The binder covers a helical face of its target and the strand and loops beside it, a surface where hydrophobic side chains lie next to glutamates. The target is the alkaline phosphatase synthesis response regulator PhoP, an OmpR-family two-component protein from Williamwhitmania taraxaci.

Target sequence: MVNLAEIIFKRLTVSKSILVIDDSITNLVLLEAVMEEEGYKTILATGVTEGLKIMRSQMPALVLLDLLMPKNSGIDFLEAIANDKQIKDIPVFVITAAVQEEYQHKVIELGAKEFFTKPIDLKKLITRVKTII

Starting nanobody: QVQLVESGGGLVQAGGSLRLSCAASGFTSSIAATRWYRQAPGKEREWVAAIIRSDGSTYYADSVKGRFTISRDNAKNTVYLQMNSLKPEDTAVYYCNVLQVGPDGGLYEYWGQGTQVTVSA

A model of the two together, with the target as the first chain:
């Protein structure tokens, strides 16, 4: 019989995972390196369909999302998350080259936790990740 | 049949050097990246370095930057990890990992069996 103290201890020692969604292998591997060095396990996806499957099956602590992926906009992804009771509370940081102010307002309105423009300020990103999770 | 075979591990004194090799076979031109991981006794597996197939970009964990160099030889389908200025903290089993993009856009991982590196004080 596993007692409550052992259950709580195991949860406190499990490494938190971060899902990175970007169609650029270079960006995926860069963010993997940055997050792994800070002690977070990473899961990589090249598209929103795979990203949603991973969110539902693995329940990551945070999603880093490149908004301007071909064929599936980040907007559709944020809407899908917002409408899914299982995953709607997982924080999403949006990272994008898009600088249009209207677009930035829309992604925050759809529930993105934070917005970062490229080129990414990695120190700021790490600080915000540690604050949120 | 896809295979990854690591070699080049061994026992070395602190300050020494080793070169690990990862020979890949059965892969097509769809390899996206090759990565090295390591796992020390009692610790979780740790990402070490990566090389991107398309442009040759390289990335390193901070703990190995300036000491380790990842490179490749396309003619031999082999990726190397040159490890210099080795420290006892580098003692681990080192694993080669290939990241492949499938036709569906999904990412698939393949792991080697690992090679032991031991750095004595």
């Amino acid at each position: 019989m596993v007692n409550l103290a052992e259950i709580i201890f195991k949860r406190l020692t499990v490494s938190k995972s971060i899902l990175v969604i970007d169609d650029s292998i270079t960006n995926l591997v860069l963010l993997e390196a940055v997050m792994e060095e800070e002690g977070y396990k990473t899961i990589l996806a090249t598209g929103v369909t795979e990203g949603l499957k991973i969110m539902r099956s693995q329940m990551p602590a945070l999603v880093l999302l490149d908004l301007l992926m071909p064929k599936n906009s980040g907007i559709d992804f944020l809407e899908a998350i917002a409408n899914d009771k299982q995953i709607k509370d997982i924080p999403v940081f949006v990272i994008t080259a898009a600088v249009q102010e209207e677009y930035q307002h829309k992604v925050i309105e759809l529930g993105a936790k934070e917005f970062f423009t490229k080129p990414i300020d990695l120190k700021k990103l790490i600080t915000r990740v540690k604050t949120i999770i | 049949q896809v295979q990854l075979v690591e070699s080049g591990g061994g026992l070395v004194q602190a300050g020494g050097s080793l070169r690990l090799s990862c020979a890949a076979s059965g892969f097509t031109s769809s390899i996206a990246a090759t990565r090295w991981y390591r796992q020390a006794p009692g610790k979780e597996r740790e990402w070490v370095a990566a090389i991107i197939r398309s442009d040759g970009s390289t990335y390193y964990a901070d703990s190995v930057k300036g000491r380790f160099t990842i490179s490749r030889d396309n003619a031999k389908n082999t990726v190397y990890l040159q490890m210099n200025s080795l420290k006892p903290e580098d003692t681990a089993v080192y694993y080669c990992n290939v990241l492949q993009v499938g036709p569906d856009g999904g990412l698939y991982e393949y792991w080697g069996q690992g090679t032991q590196v031991t750095v004595s004080a």

All structures and binding outcomes here were predicted from modelled interfaces, and none was measured. Numbering is sequential along each chain, with no antibody scheme. Each design added mutations to the parent sequence, meaning the best nanobody up to that point.

## Design 1: Leu99→Thr

The binder's Leu99, in CDR3, only grazed the target's Leu44. With threonine there, the nanobody was a far poorer predicted binder and could not be placed reliably. So light a contact hardly explains this; leucine may instead have supported the loop's shape.

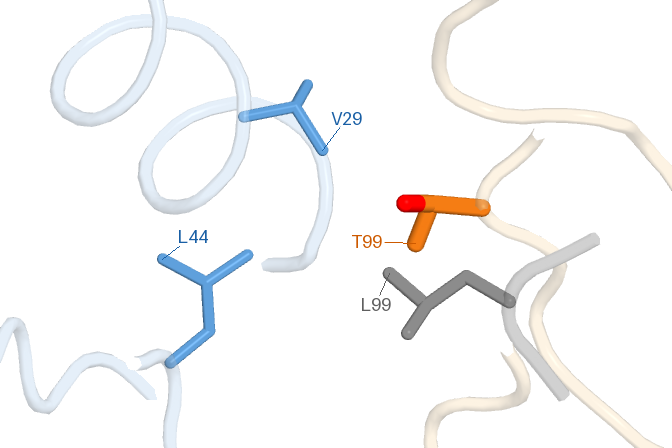
Leu99→Thr near target Val29 and Leu44, with the old side chain gray, the new one orange and target residues blue. The close-ups each come from a single predicted structure, whose polar contacts are dashed; some don't hold up in repeat predictions, and the text doesn't count them.

## Design 2: Leu99→Met and Gly106→Arg

This design changed Leu99 together with CDR3's Gly106, which brushed the target's Thr46 and Glu50. It underperformed in silico. The nanobody docked differently, with Met99 against target Leu30, while Arg106 lay along target Pro119, Ile120 and Asp121, hydrogen-bonding to the Pro119 backbone and forming a salt bridge with Asp121. These contacts apparently did not compensate for leaving the original pose.

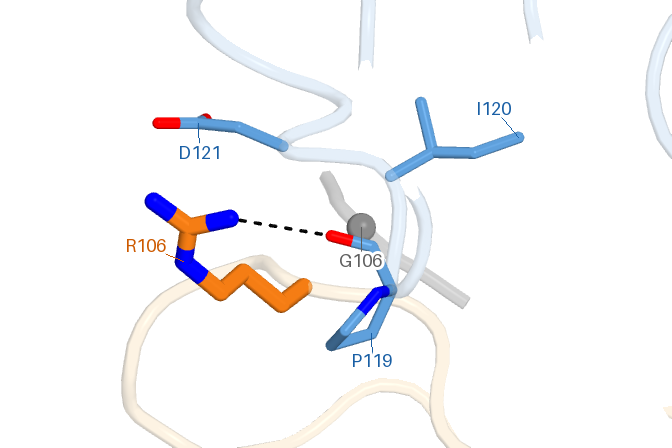
Gly106→Arg with target Pro119, Ile120 and Asp121, the old binder laid onto the new pose.

## Design 3: Ala33→Tyr

The binder's Ala33, in CDR1, had no lasting contact with the target. Tyrosine made the nanobody much less likely to bind, by the model, and no dependable pose emerged. There may have been too little room for a ring.

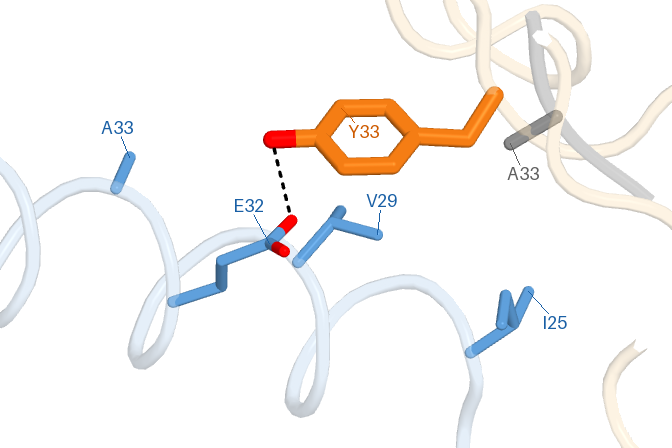
Ala33→Tyr with target Ile25, Val29, Glu32 and Ala33.

## Design 4: Ala32→Leu and Ala33→Gln

Both CDR1 alanines were replaced, of which only Ala32 rested against the target, at Ile25. The modelled interaction got far weaker, leaving the placement uncertain. Crowding is plausible, though neither mutation can be blamed individually.

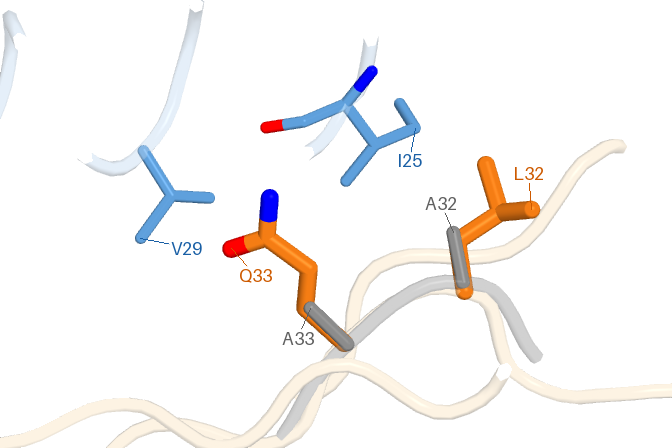
Ala32→Leu and Ala33→Gln, laid onto the earlier pose, with target Ile25 and Val29.

## Design 5: Tyr59→Val and Leu107→Asn

Tyr59 in CDR2 covered the target's Val29 and Leu30, and Leu107 in CDR3 lay across its Leu44, Ala45 and Thr46. The double mutant badly underperformed in silico and found no convincing pose. Shrinking one side chain and making the other polar probably removed hydrophobic cover from both patches.

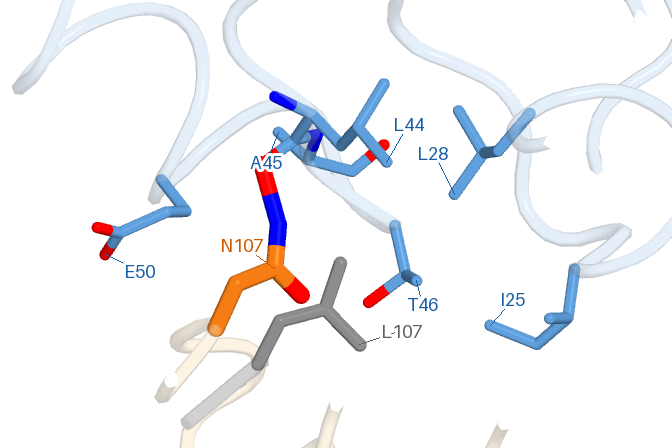
Leu107→Asn with target Leu44, Ala45, Thr46 and nearby residues.

## Design 6: Gly105→Asn

Gly105 in CDR3 made a backbone hydrogen bond to the target's Thr46. Asparagine gave a better predicted binder, which became the parent sequence. Asn105 kept the same bond, so the contacts do not explain the gain. Asparagine tolerates many of glycine's turn conformations while being less flexible, and may have steadied the loop.

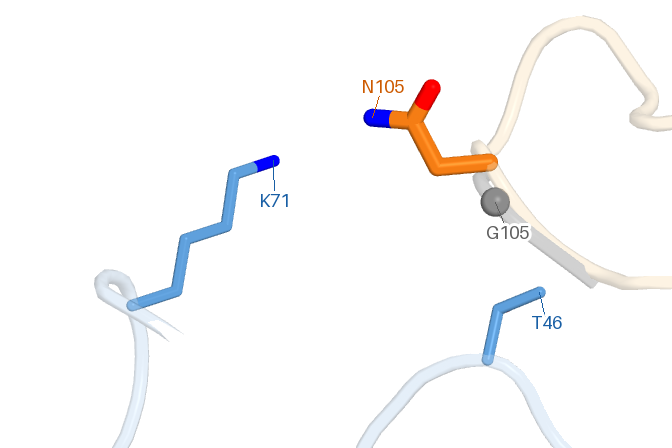
Gly105→Asn with target Thr46 and Lys71.

## Design 7: Ala32→Gly

This mutation removed the methyl group with which the binder's Ala32 met target Ile25. The modelled interaction got much weaker. Gly32 scarcely reached Ile25, and the pose shifted: binder Arg35 and Trp47 lost their packing against target Glu32 and Glu36 respectively, and binder Arg45 lost its backbone hydrogen bond to target Lys41. Alanine seemed to be the right size to seat the nanobody.

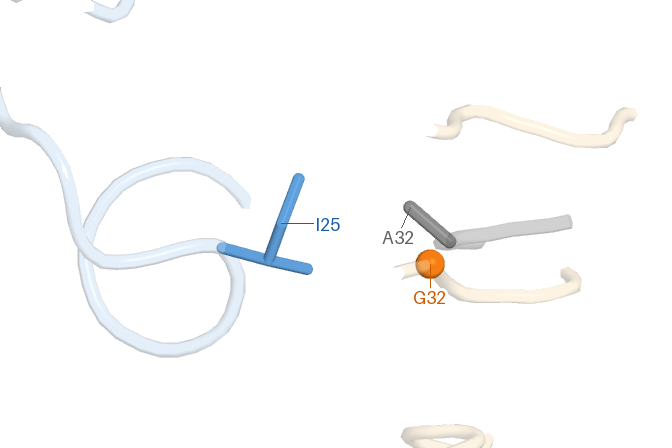
Ala32→Gly beside target Ile25.

## Design 8: Leu107→Ile

In the parent sequence, Leu107 sat against target Leu44 and Thr46. Its isomer made a poorer predicted binder. Ile107 kept those contacts and added target Ala45, while binder Tyr59 gained target Thr26. However, binder Arg35 lost its packing and Tyr37 its hydrogen bond with target Glu32, and the Arg45 bond to Lys41 disappeared. Branching nearer the backbone may have nudged the framework out of position.

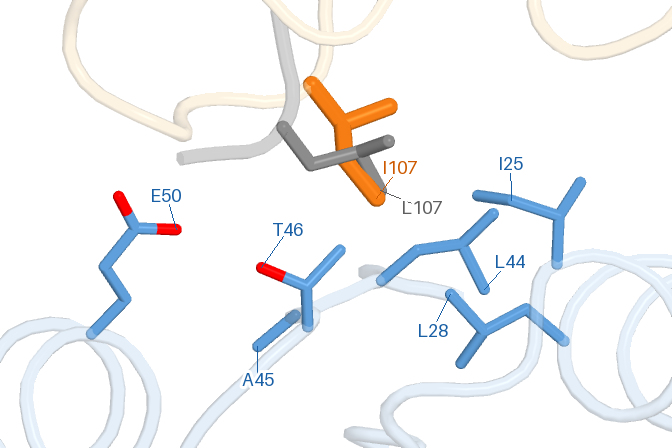
Leu107→Ile with target Leu44, Ala45, Thr46 and nearby residues.

## Design 9: Ser54→Asn and Leu107→Glu

Ser54 in CDR2, which lightly touched target Thr26, was changed along with Leu107, the partner of target Leu44 and Thr46. By the model, this nanobody was far less likely to bind, and its pose was unresolved. A carboxylate on a largely nonpolar patch near target Glu50 is a likely cause, but Asn54 was not tested separately.

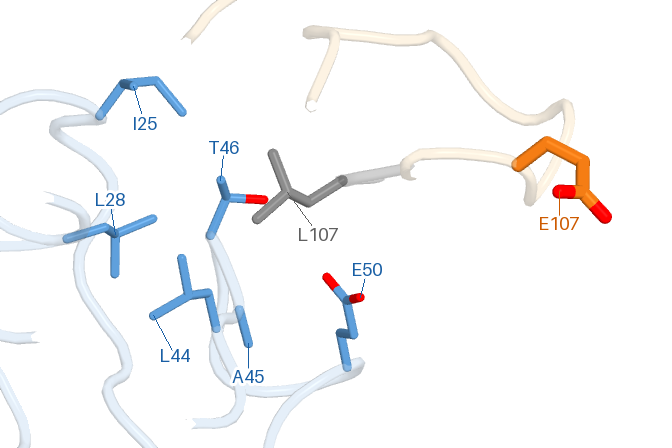
Leu107→Glu, laid onto the earlier pose, with target Leu44, Thr46, Glu50 and their neighbours.

## Design 10: Ile52→Val and Arg53→Lys

In CDR2, Ile52 pressed against target Thr26 and Val29, whereas Arg53 had no persistent partner. The pair outperformed the parent sequence in silico and was carried forward with Asn105. Val52 held the same contacts, and Lys53 made no steady ones. Binder Trp47 gained a hydrogen bond to target Glu32, although Arg35 stopped packing against that glutamate. The smaller valine may have let the helix settle closer, but this design alone could not separate the mutations.

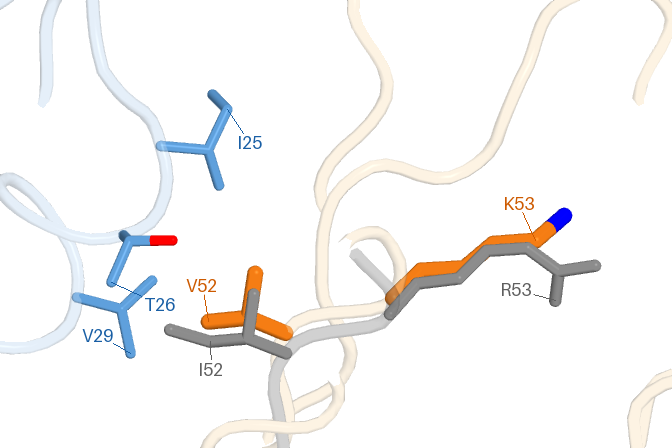
Ile52→Val and Arg53→Lys with target Ile25, Thr26 and Val29.

## Design 11: Gln100→Arg

Gln100 in CDR3 made no regular contact with the target. Arginine left predicted binding essentially unchanged and was not kept. It found no partner either, which probably explains the tolerance, though binder Leu107 picked up target Ala45.

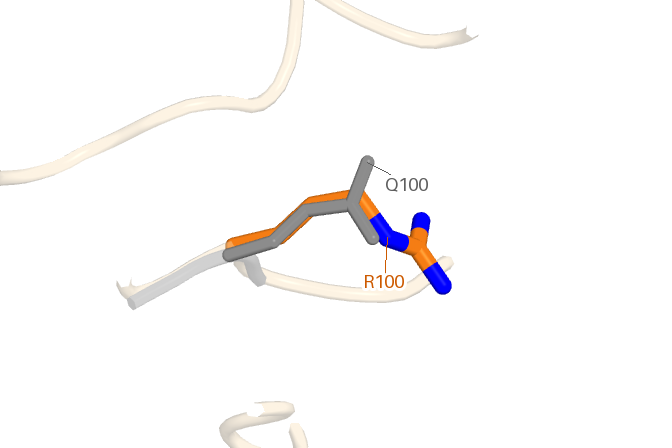
Gln100→Arg, with no target residue close enough to draw.

## Design 12: Asp55→Arg

Asp55 in CDR2 hydrogen-bonded to the target's Thr26. Reversing its charge weakened the modelled interaction. In a different pose, Arg55 formed salt bridges with target Glu32 and Glu36 and a hydrogen bond to the Thr42 backbone. As in design 2, an arginine reached acidic partners, apparently at the expense of a better overall fit.

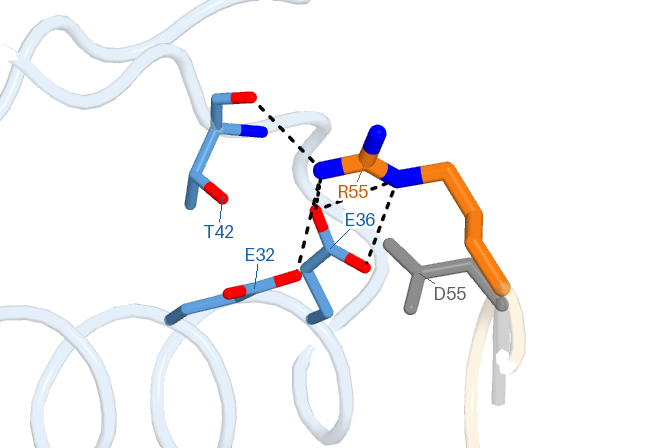
Asp55→Arg with target Glu32, Glu36 and Thr42, the old binder laid onto the new pose.

## Design 13: Pro103→Ala and Gly106→Asn

Neither Pro103 nor Gly106 of CDR3 consistently touched the target in the parent sequence. The mutant was about as likely to bind, by the model, so the parent sequence stayed. Ala103 remained free, Asn106 met target Glu50, and Leu107 added target Ala45. These peripheral contacts seemed to be worth little.

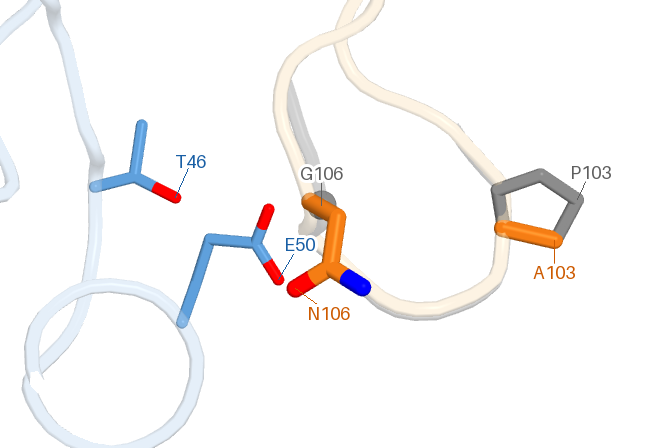
Gly106→Asn and Pro103→Ala with target Thr46 and Glu50.

## Design 14: Leu99→Val

Binder Leu99, still just skimming target Leu44, was shortened to valine. The result underperformed in silico. Val99 had no steady target contact, and it may have filled the space by CDR3 less well than leucine.

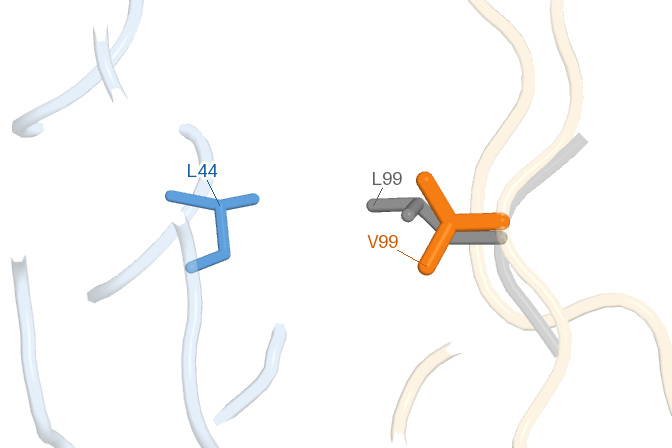
Leu99→Val near target Leu44.

## Design 15: Leu99→Lys

Here a long, charged side chain replaced Leu99 at its glancing contact with target Leu44. This made a much poorer predicted binder. Lys99 still brushed Leu44, but binder Trp47 lost both its hydrogen bond and its packing with target Glu32. The position appeared to need leucine's shape and nonpolar character, since the polar and charged replacements fared worst.

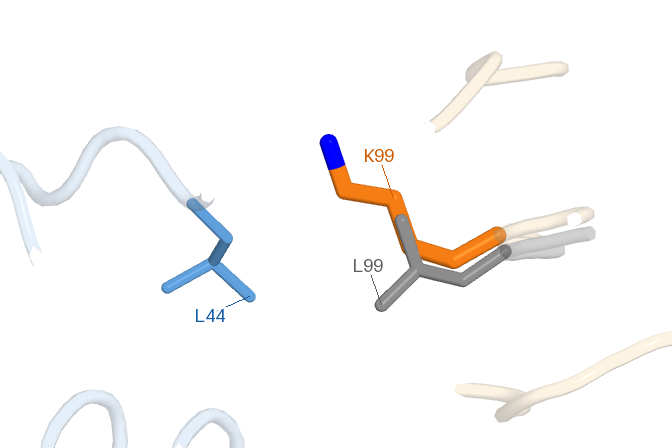
Leu99→Lys near target Leu44.

## Design 16: Val52→Ile

Val52, lying against target Thr26 and Val29, was returned to isoleucine while Lys53 stayed. The modelled interaction got far weaker. Ile52 touched the same residues, but the hydrogen bond from binder Trp47 to target Glu32 vanished. This isolated valine's contribution and suggested that it, rather than Lys53, drove the gain in design 10.

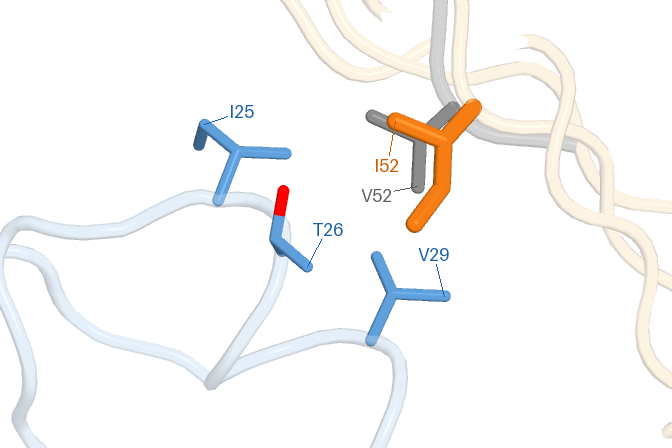
Val52→Ile with target Ile25, Thr26 and Val29.

## What the predictions favor

Design 10 was the best overall, carrying Ile52→Val, Arg53→Lys and Gly105→Asn. It was a far better predicted binder than the starting nanobody, with a confidently modelled interface.

Its sequence: QVQLVESGGGLVQAGGSLRLSCAASGFTSSIAATRWYRQAPGKEREWVAAIVKSDGSTYYADSVKGRFTISRDNAKNTVYLQMNSLKPEDTAVYYCNVLQVGPDNGLYEYWGQGTQVTVSA

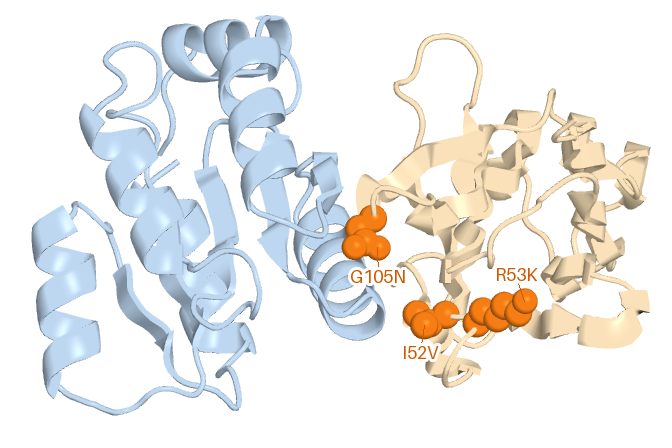
The final complex, with the target pale blue, the binder pale orange and side chains that differ from the start as orange spheres.

The predictions favored closely fitted side chains along the target's helix: Ala32 against Ile25, Val52 against Thr26 and Val29, and Tyr59 over Val29, Leu30 and Ala33, with Asp55 hydrogen-bonded to Thr26. Target Glu32 was a polar hub, taking a salt bridge from binder Arg35 and hydrogen bonds from Tyr37 and Trp47, although those framework residues were never mutated. In CDR3, the model preferred Leu107 on target Leu44 and Thr46, Asn105 with its backbone bond to Thr46, and leucine at 99 despite its minimal contact.

Binder positions 100 and 103 looked tolerant, as did 106 toward asparagine. The predictions argued against added bulk at binder positions 33 and 52, glycine at 32, replacing either CDR3 leucine, and arginines that draw the nanobody toward acidic patches in another pose.